# Exploring a minibinder's interface with a DinB-like protein

The target is a DinB-like domain-containing protein from Actinomycetes.

Target sequence: MNSIEILTDLAQRPVEAAKRLPALTPEQLNAHPGEHPNSVAWLLWHSGREVDAQLSDLTGDEALWESFRDRFGLGQLGDTVGLGHTPEEAAAIQVDDQRLLVDYLETTLGSLVRYVSELSENDLGEIIDENWSPPVTRGVRLTSIIDDAAVHVGQAAYAAGAVTG

Starting binder sequence: MNLRKLKKIVEEILDLIEEVEGGNPEKVKKAKKEVRNLWANFERTVSEVNPDPDAELSASRMFFFRYVLKKILQKYGLSKENIEAILSLLQ

The two are predicted to dock like this:
């Protein structure tokens, strides 16, 4: 298994974890266990948004959010990515459709898998962002996107357990 | 980059906003408030996952910190040159 195959395998795991979530009611999706502002809905939406925005930046293509925006119905708040949300802004991310949340995440990570599948291992070493020290390589960016998605879906699974228990 | 270094950089960012936009005190006040809120919420969310302020921040977290900071500065009408100067502090 080479590095491209490893990245592809890892990128699919957050989608599979999200698909294994129990079916939640709208109330459960938007609940705040422990009074935490990040609901299951917020966590899944945020996961999709962070993959989407970073992949769009990397490819130069239009974000997939453009084709999902109206279905989410979140207005200008949904056009953000969740970073820097006040508790009130995070709580205002309310989505009743669990399938929509999972479909968005699956579509964004599916696009990332397609992007990765066309790379050679040498492409992973290319510097793609000079704004940091050390500069960010393609491999570091892809690893970080996948890791952050896995973390947030894991948080969603924990929150789902909390609201169903 | 870690939360300790980023905190110091945020303080430098707040000073630079005032320095470059000081002729418009209402703009400065609003921009600094949103940058402080960005920092407070970023620090909270990162610390909830890993409380060690010396731990290296992920590339995606730094990407989004820069991304949201840029949107805040654009929202309050800072010039492209001033935005680039402020963002360069994140290097």
């Amino acid at each position: 298994m080479n590095s491209i195959e490893i990245l592809t395998d890892l990128a699919q795991r957050p989608v599979e974890a999200a698909k294994r979530l129990p079916a939640l009611t709208p109330e459960q999706l938007n609940a705040h266990p422990g009074e935490h502002p990040n609901s299951v809905a917020w966590l899944l939406w945020h996961s999709g948004r962070e993959v989407d925005a970073q992949l769009s930046d990397l490819t130069g293509d239009e974000a997939l959010w453009e084709s999902f925006r109206d279905r989410f119905g979140l207005g200008q708040l949904g056009d953000t990515v969740g970073l820097g949300h006040t508790p009130e802004e995070a709580a205002a991310i309310q989505v009743d459709d669990q399938r929509l949340l999972v479909d968005y995440l699956e579509t964004t990570l599916g696009s990332l898998v397609r992007y990765v599948s066309e790379l050679s291992e040498n492409d992973l070493g290319e510097i793609i962002d000079e704004n940091w020290s050390p500069p960010v390589t393609r491999g570091v960016r892809l690893t970080s996107i996948i890791d952050d998605a896995a973390v947030h879906v894991g948080q969603a699974a924990y929150a789902a357990g909390a609201v169903t228990g | 980059m870690n939360l300790r270094k980023l905190k110091k950089i945020v303080e430098e960012i707040l000073d630079l906003i005032e320095e470059v936009e000081g002729g418009n005190p209402e703009k400065v006040k609003k921009a600094k408030k949103e940058v402080r809120n960005l920092w407070a919420n970023f620090e909270r969310t990162v610390s909830e996952v890993n409380p060690d302020p010396d731990a290296e921040l992920s590339a995606s977290r730094m990407f989004f910190f820069r991304y949201v900071l840029k949107k805040i500065l654009q929202k309050y009408g800072l010039s492209k040159e001033n935005i680039e100067a402020i963002l360069s502090l994140l290097q």

All structures and binding effects here are computed predictions rather than measurements.

## The binder's third helix and nearby loops

After mutating binder Phe63 to His, how well does this candidate bind? Prediction: far less well than before.

Phe63 rests against target Gln54, Asp57 and Arg141. With histidine, the binder cannot be placed reliably, so its contacts are unknown. The smaller, more polar ring may cover this patch poorly. The starting design remains the template, the best so far, on which each candidate is built.

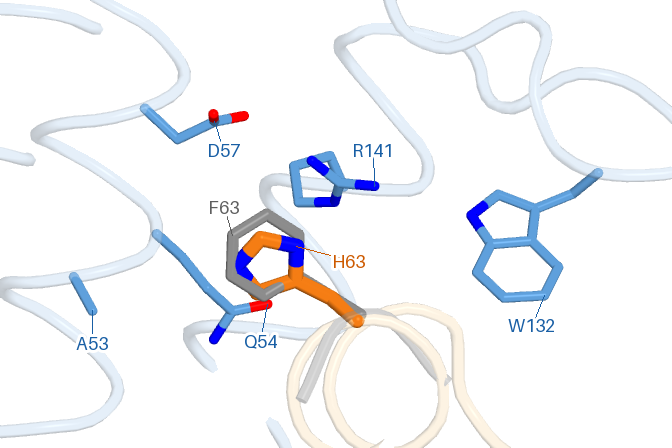
Binder Phe63 to His, overlaid on the template's pose, with the old side chain gray, the new one orange and target Ala53, Gln54, Asp57, Trp132 and Arg141 blue. The close-ups each come from a single predicted structure, whose polar contacts are dashed; some don't hold up in repeat predictions, and the text doesn't count them.

What does Ser58 to Asn do to binding? Prediction: essentially nothing.

This loop serine only grazes target Ser144 and Asp148, and asparagine finds no lasting partner, so there seems little to lose. Ser58 stays.

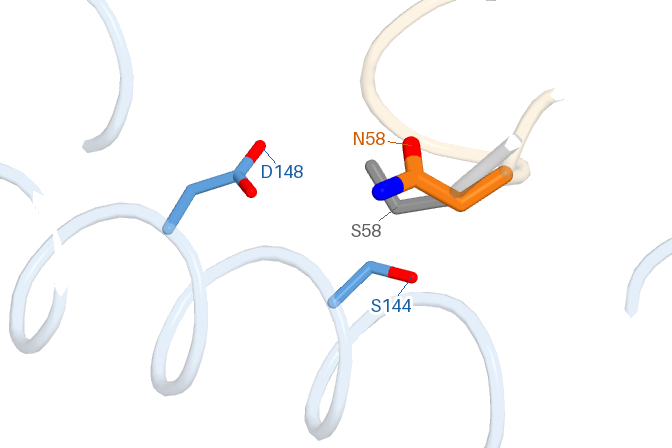
Binder Ser58 to Asn, beside target Ser144 and Asp148.

Briefly: Phe64 to Met and binding? Prediction: it improves.

Methionine keeps the ring's contacts with target Glu50, Gln54, Val81 and Leu83. It gives up target Ala53, which binder Tyr67 now reaches. A flexible hydrophobic chain may fit this partly polar surface better than a rigid ring. This candidate becomes the template.

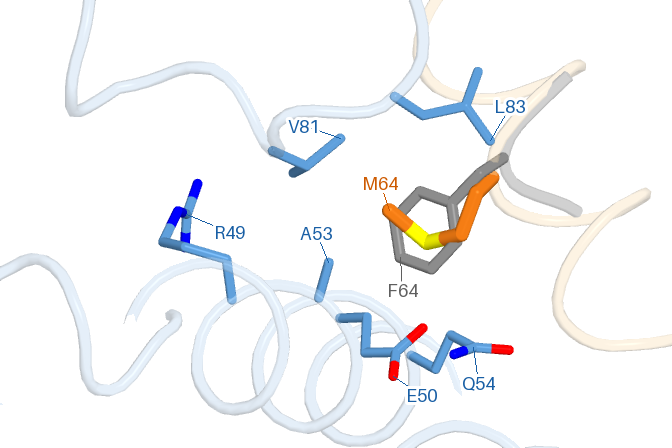
Binder Phe64 to Met, among target Arg49, Glu50, Ala53, Gln54, Val81 and Leu83.

Is Met62 to Lys expected to keep, gain or lose binding? Prediction: a likely gain.

Both side chains lie against target Trp132. Lysine can lay its carbon chain along the ring while keeping its charge in water, which may suit the site. Binder Ser60 also gains hydrogen bonds to target Ser144 and the Ile145 backbone. Lys62 is carried forward.

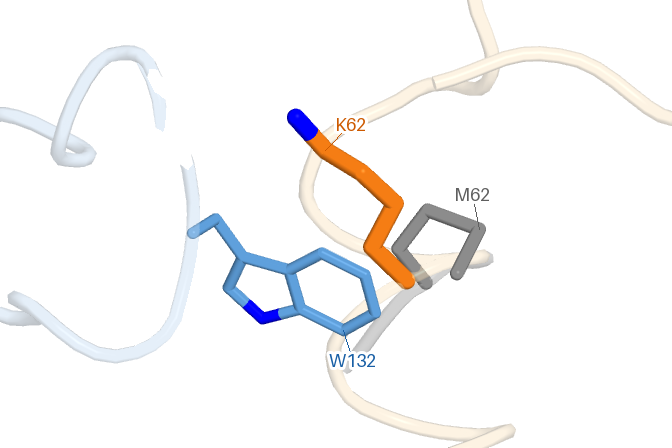
Binder Met62 to Lys, against target Trp132.

How does Leu90 to Tyr change affinity? Prediction: it probably stays about the same.

Either residue, in the binder's terminal loop, touches target Trp132, and contacts elsewhere are both gained and lost. The aromatic ring apparently adds little, so Leu90 stays.

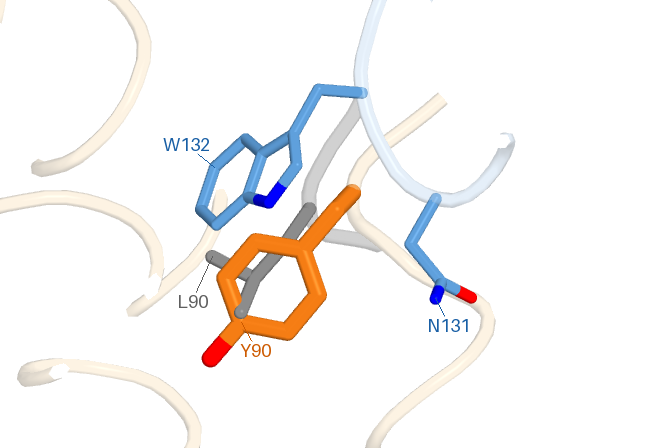
Binder Leu90 to Tyr, near target Asn131 and Trp132.

After Val68 to Phe, how well does the binder bind? Prediction: far less well.

Valine, on the third helix, nestles against target Leu83. Phenylalanine meets target Thr80 and Val81 instead, suggesting that the ring is too bulky for valine's place. The template keeps Val68.

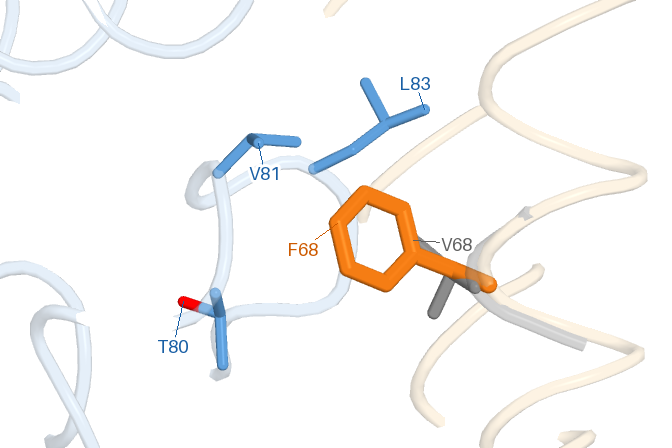
Binder Val68 to Phe, with target Thr80, Val81 and Leu83.

What consequence does Lys71 to Pro have? Prediction: binding becomes weaker.

Neither residue holds a steady contact with the target. Proline lacks the backbone hydrogen that a helix needs for bonding, so it may distort the third helix, where binder Arg66 loses touch with target Trp132. Lys71 stays.

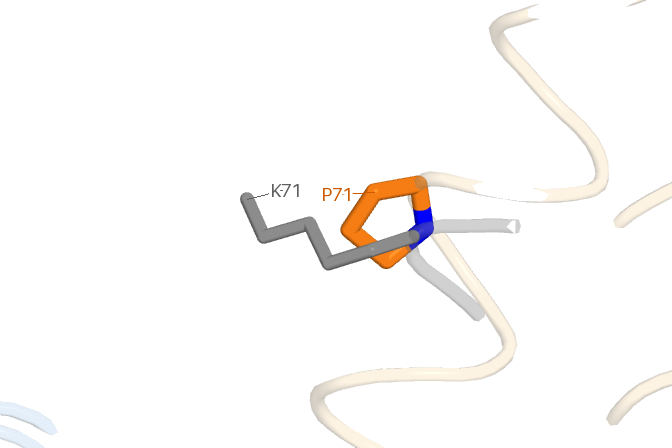
Binder Lys71 to Pro, with no target residue close enough to draw.

## The binder's second helix

Briefly: binder Phe42 to Trp and binding? Prediction: no real effect.

Both rings lean on target Leu83. Binder Ala59 gains contact with target Val136 and Val140, while binder Ser60 loses the hydrogen bonds that arrived with Lys62. These shifts may cancel or matter little. Phe42 stays.

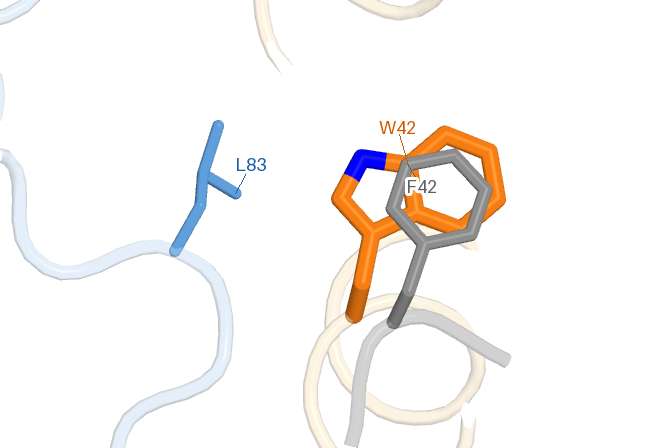
Binder Phe42 to Trp, against target Leu83.

Should Thr45 to Glu keep, gain or lose binding? Prediction: a likely gain.

Threonine has no steady partner, whereas the longer glutamate reaches target His46 and His152 and hydrogen bonds to them. It also approaches the like charge of target Glu50, but the new bonds appear to outweigh that repulsion. Added contact from binder Leu38 and Asn41 to target Leu83 may help too. Glu45 joins the template.

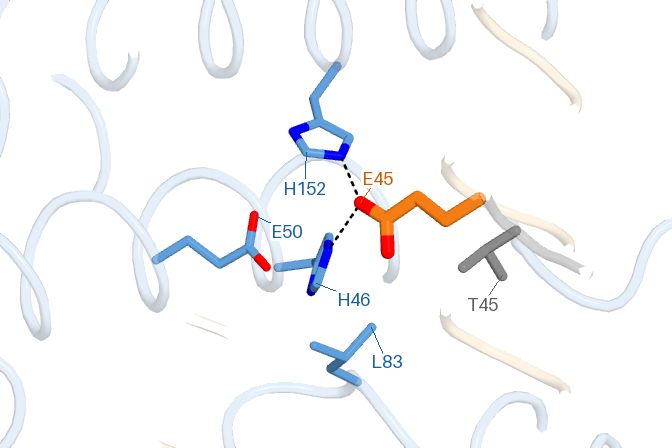
Binder Thr45 to Glu, with target His46, Glu50, Leu83 and His152.

How does Arg44 to Tyr change affinity? Prediction: it is probably unchanged.

Arginine skims the target loop of His36, Pro37 and Asn38. Tyrosine hydrogen bonds to that histidine and rests on the proline, but binder Arg61 loses its salt bridge to target Glu50, possibly offsetting the gain. Arg44 stays.

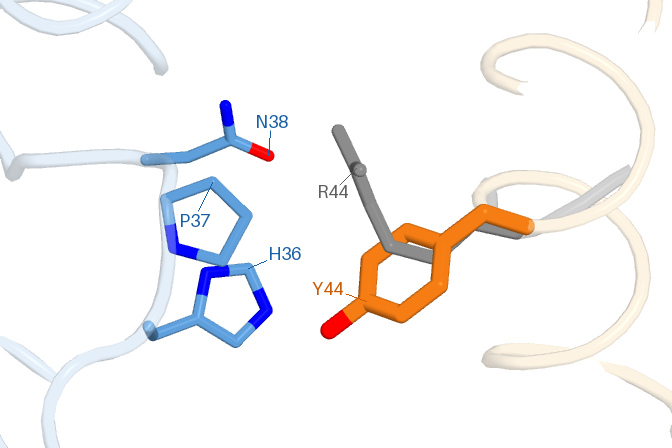
Binder Arg44 to Tyr, beside target His36, Pro37 and Asn38.

After Ser47 to Thr, how well does the candidate bind? Prediction: about as well as before.

Neither small hydroxyl side chain engages the target steadily, so the extra methyl group presumably has nothing to grip. The template is unchanged.

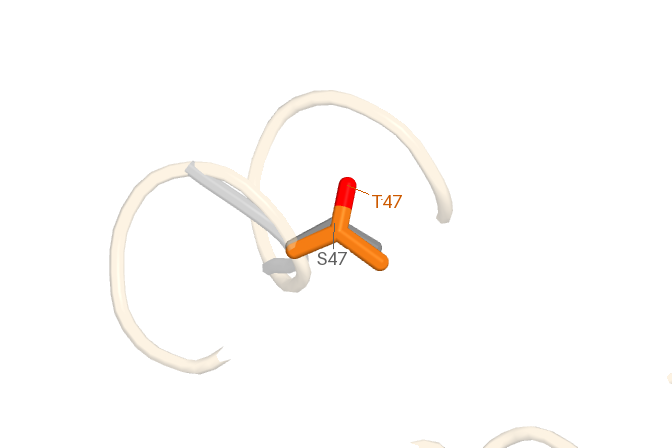
Binder Ser47 to Thr, with no target residue close enough to draw.

## Across both helices and the loop between them

What does Arg61 to Tyr do to binding? Prediction: it weakens it.

From the third helix, Arg61 forms salt bridges with target Glu50 and Asp148. Neutral tyrosine gives these up and touches target Leu83, which binder Leu38 and Asn41 no longer reach. Losing the Glu50 bridge is tolerated in the Tyr44 candidate, so the cost may come from leaving both acids unpaired, or from the rearrangement around Leu83. Arg61 stays.

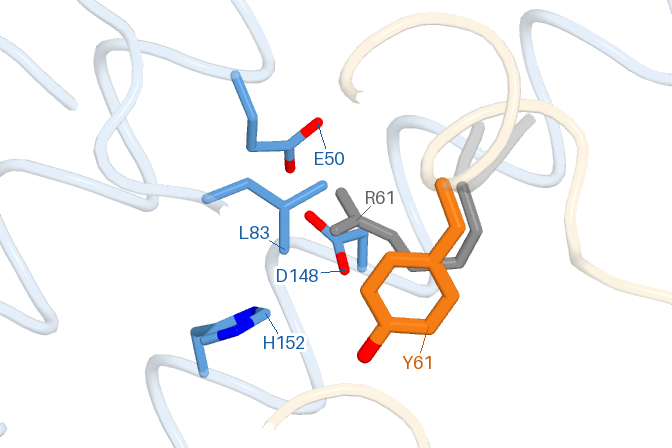
Binder Arg61 to Tyr, with target Glu50, Leu83, Asp148 and His152.

Briefly: Arg44 to Ser and binding? Prediction: no appreciable effect.

Short serine gives up arginine's glancing contact with the target's His36 loop. With arginine, tyrosine and serine faring alike, this position looks permissive. The template keeps arginine.

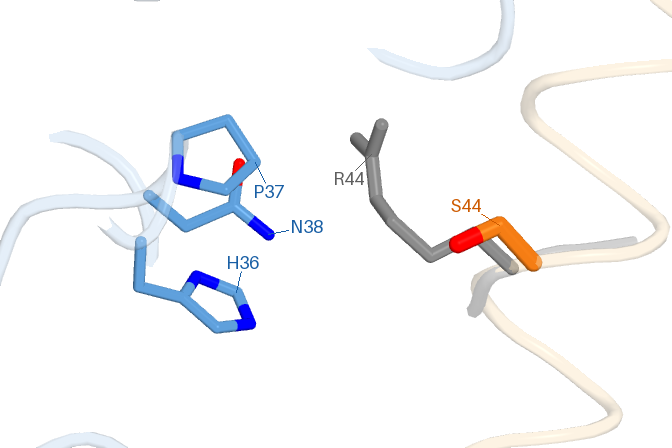
Binder Arg44 to Ser, near target His36, Pro37 and Asn38.

Is Ser58 to Thr expected to keep, gain or lose binding? Prediction: likely to keep it.

In the current template, Ser58 hydrogen bonds to target Ser144. Threonine also carries a hydroxyl and preserves the bond, consistent with an even trade. Ser58 stays.

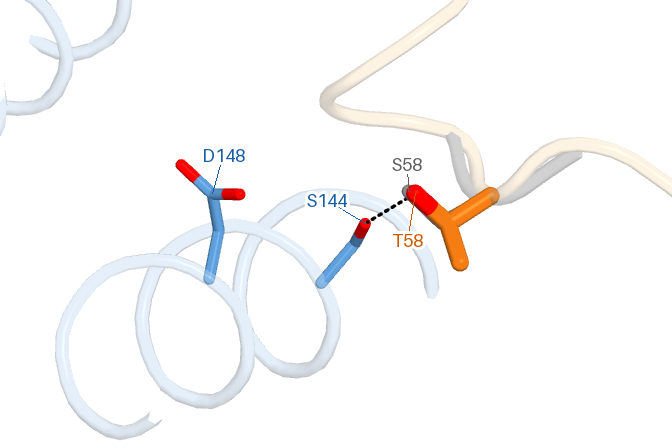
Binder Ser58 to Thr, beside target Ser144 and Asp148.

How does Ala59 to Gln change affinity? Prediction: it probably stays level.

At the start of the third helix, both residues touch target Val136 and Val140 and hydrogen bond through their backbone to target Ser144. Glutamine's extra length finds no new partner, and Ala59 stays.

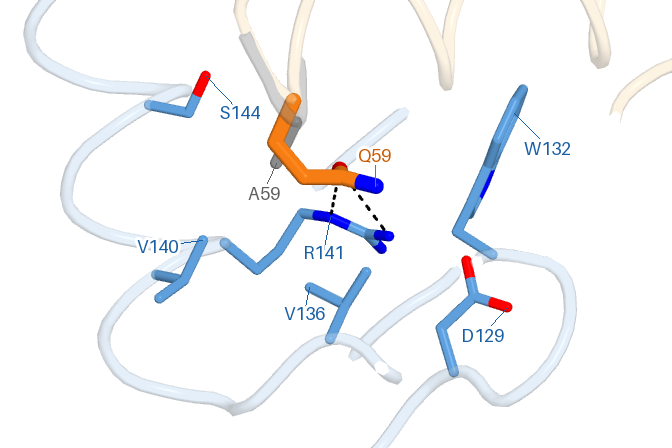
Binder Ala59 to Gln, with target residues including Val136, Val140 and Ser144.

After Val68 to Thr, how well does the binder bind? Prediction: less well than before.

Threonine has nearly valine's shape but replaces a methyl with a hydroxyl, and it only brushes target Val81 and Leu83. Binder Leu38 and Asn41 also lose contact with that leucine. Alongside the phenylalanine result, this suggests the site needs something both compact and hydrophobic. Val68 stays.

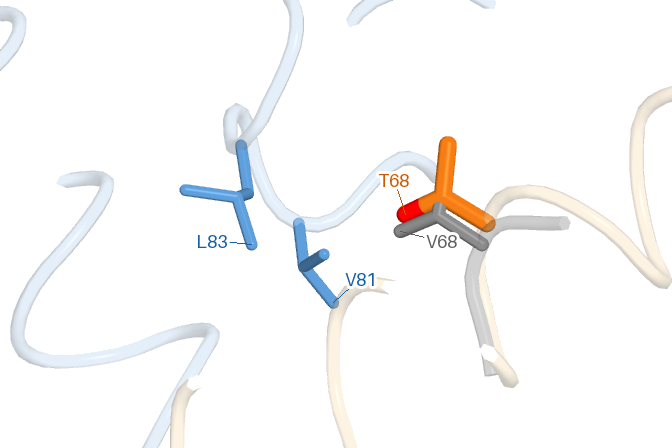
Binder Val68 to Thr, near target Val81 and Leu83.

What consequence does Asn41 to Gly have? Prediction: binding becomes stronger.

On the second helix, asparagine touches target Leu83 and Gly84 and hydrogen bonds to the latter's backbone. Glycine hardly reaches either, and binder Leu38 also loses contact with Gly84. The contacts do not explain the gain, though removing the side chain might relieve crowding. This candidate becomes the template.

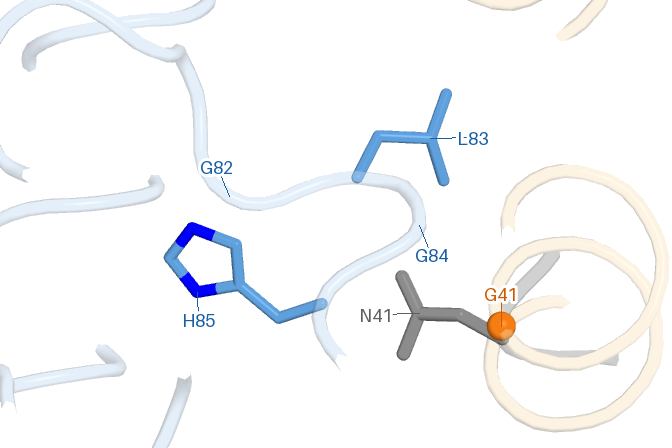
Binder Asn41 to Gly, beside target Gly82, Leu83, Gly84 and His85.

Should Phe63 to Asn keep, gain or lose binding? Prediction: a large loss.

Asparagine hydrogen bonds to target Gln54 and Arg141, but of the patch that phenylalanine covers, it lies snugly against only Arg141. Binder Ser58 and Arg66 also lose hydrogen bonds to the target. As with histidine, a smaller polar group seems a poor substitute for the broad nonpolar ring. Phe63 stays.

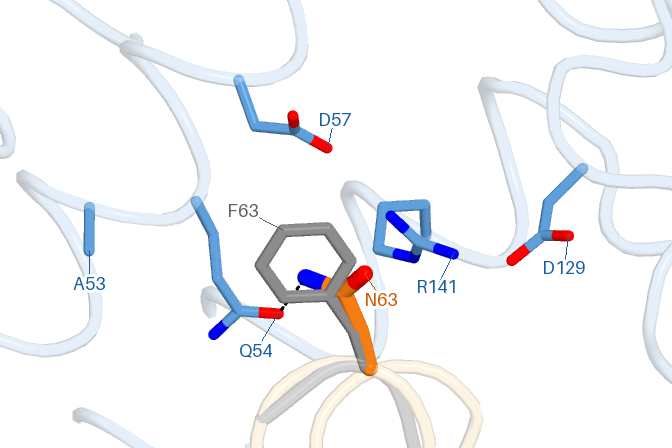
Binder Phe63 to Asn, among target Ala53, Gln54, Asp57, Asp129 and Arg141.

## The whole interface

The best design combines Phe64 to Met, Met62 to Lys, Thr45 to Glu and Asn41 to Gly. It is predicted to bind far better than the start, with a confidently modelled interface.

Final binder sequence: MNLRKLKKIVEEILDLIEEVEGGNPEKVKKAKKEVRNLWAGFEREVSEVNPDPDAELSASRKFMFRYVLKKILQKYGLSKENIEAILSLLQ

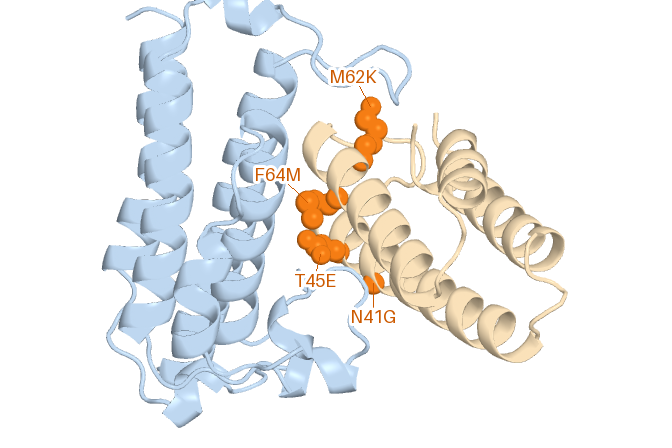
The final complex, with the target pale blue, the binder pale orange and side chains that differ from the start as orange spheres.

On the binder's third helix, the predictions favor a nonpolar aromatic ring at 63 against target Gln54, Asp57 and Arg141, flexible methionine at 64, and a compact hydrophobic residue at 68 against target Leu83. They also favor arginine at 61, facing target Glu50 and Asp148, and lysine at 62 beside target Trp132.

On the second helix, they favor glutamate at 45, reaching target His46 and His152, and glycine over asparagine at 41. The mutations tried at binder positions 42, 44, 47, 58, 59 and 90 make little predicted difference.

They argue against smaller polar residues at 63, bulk or polarity at 68, trading the charge at 61 for a neutral ring, and proline within the helix at 71, even though that position makes no steady contact with the target.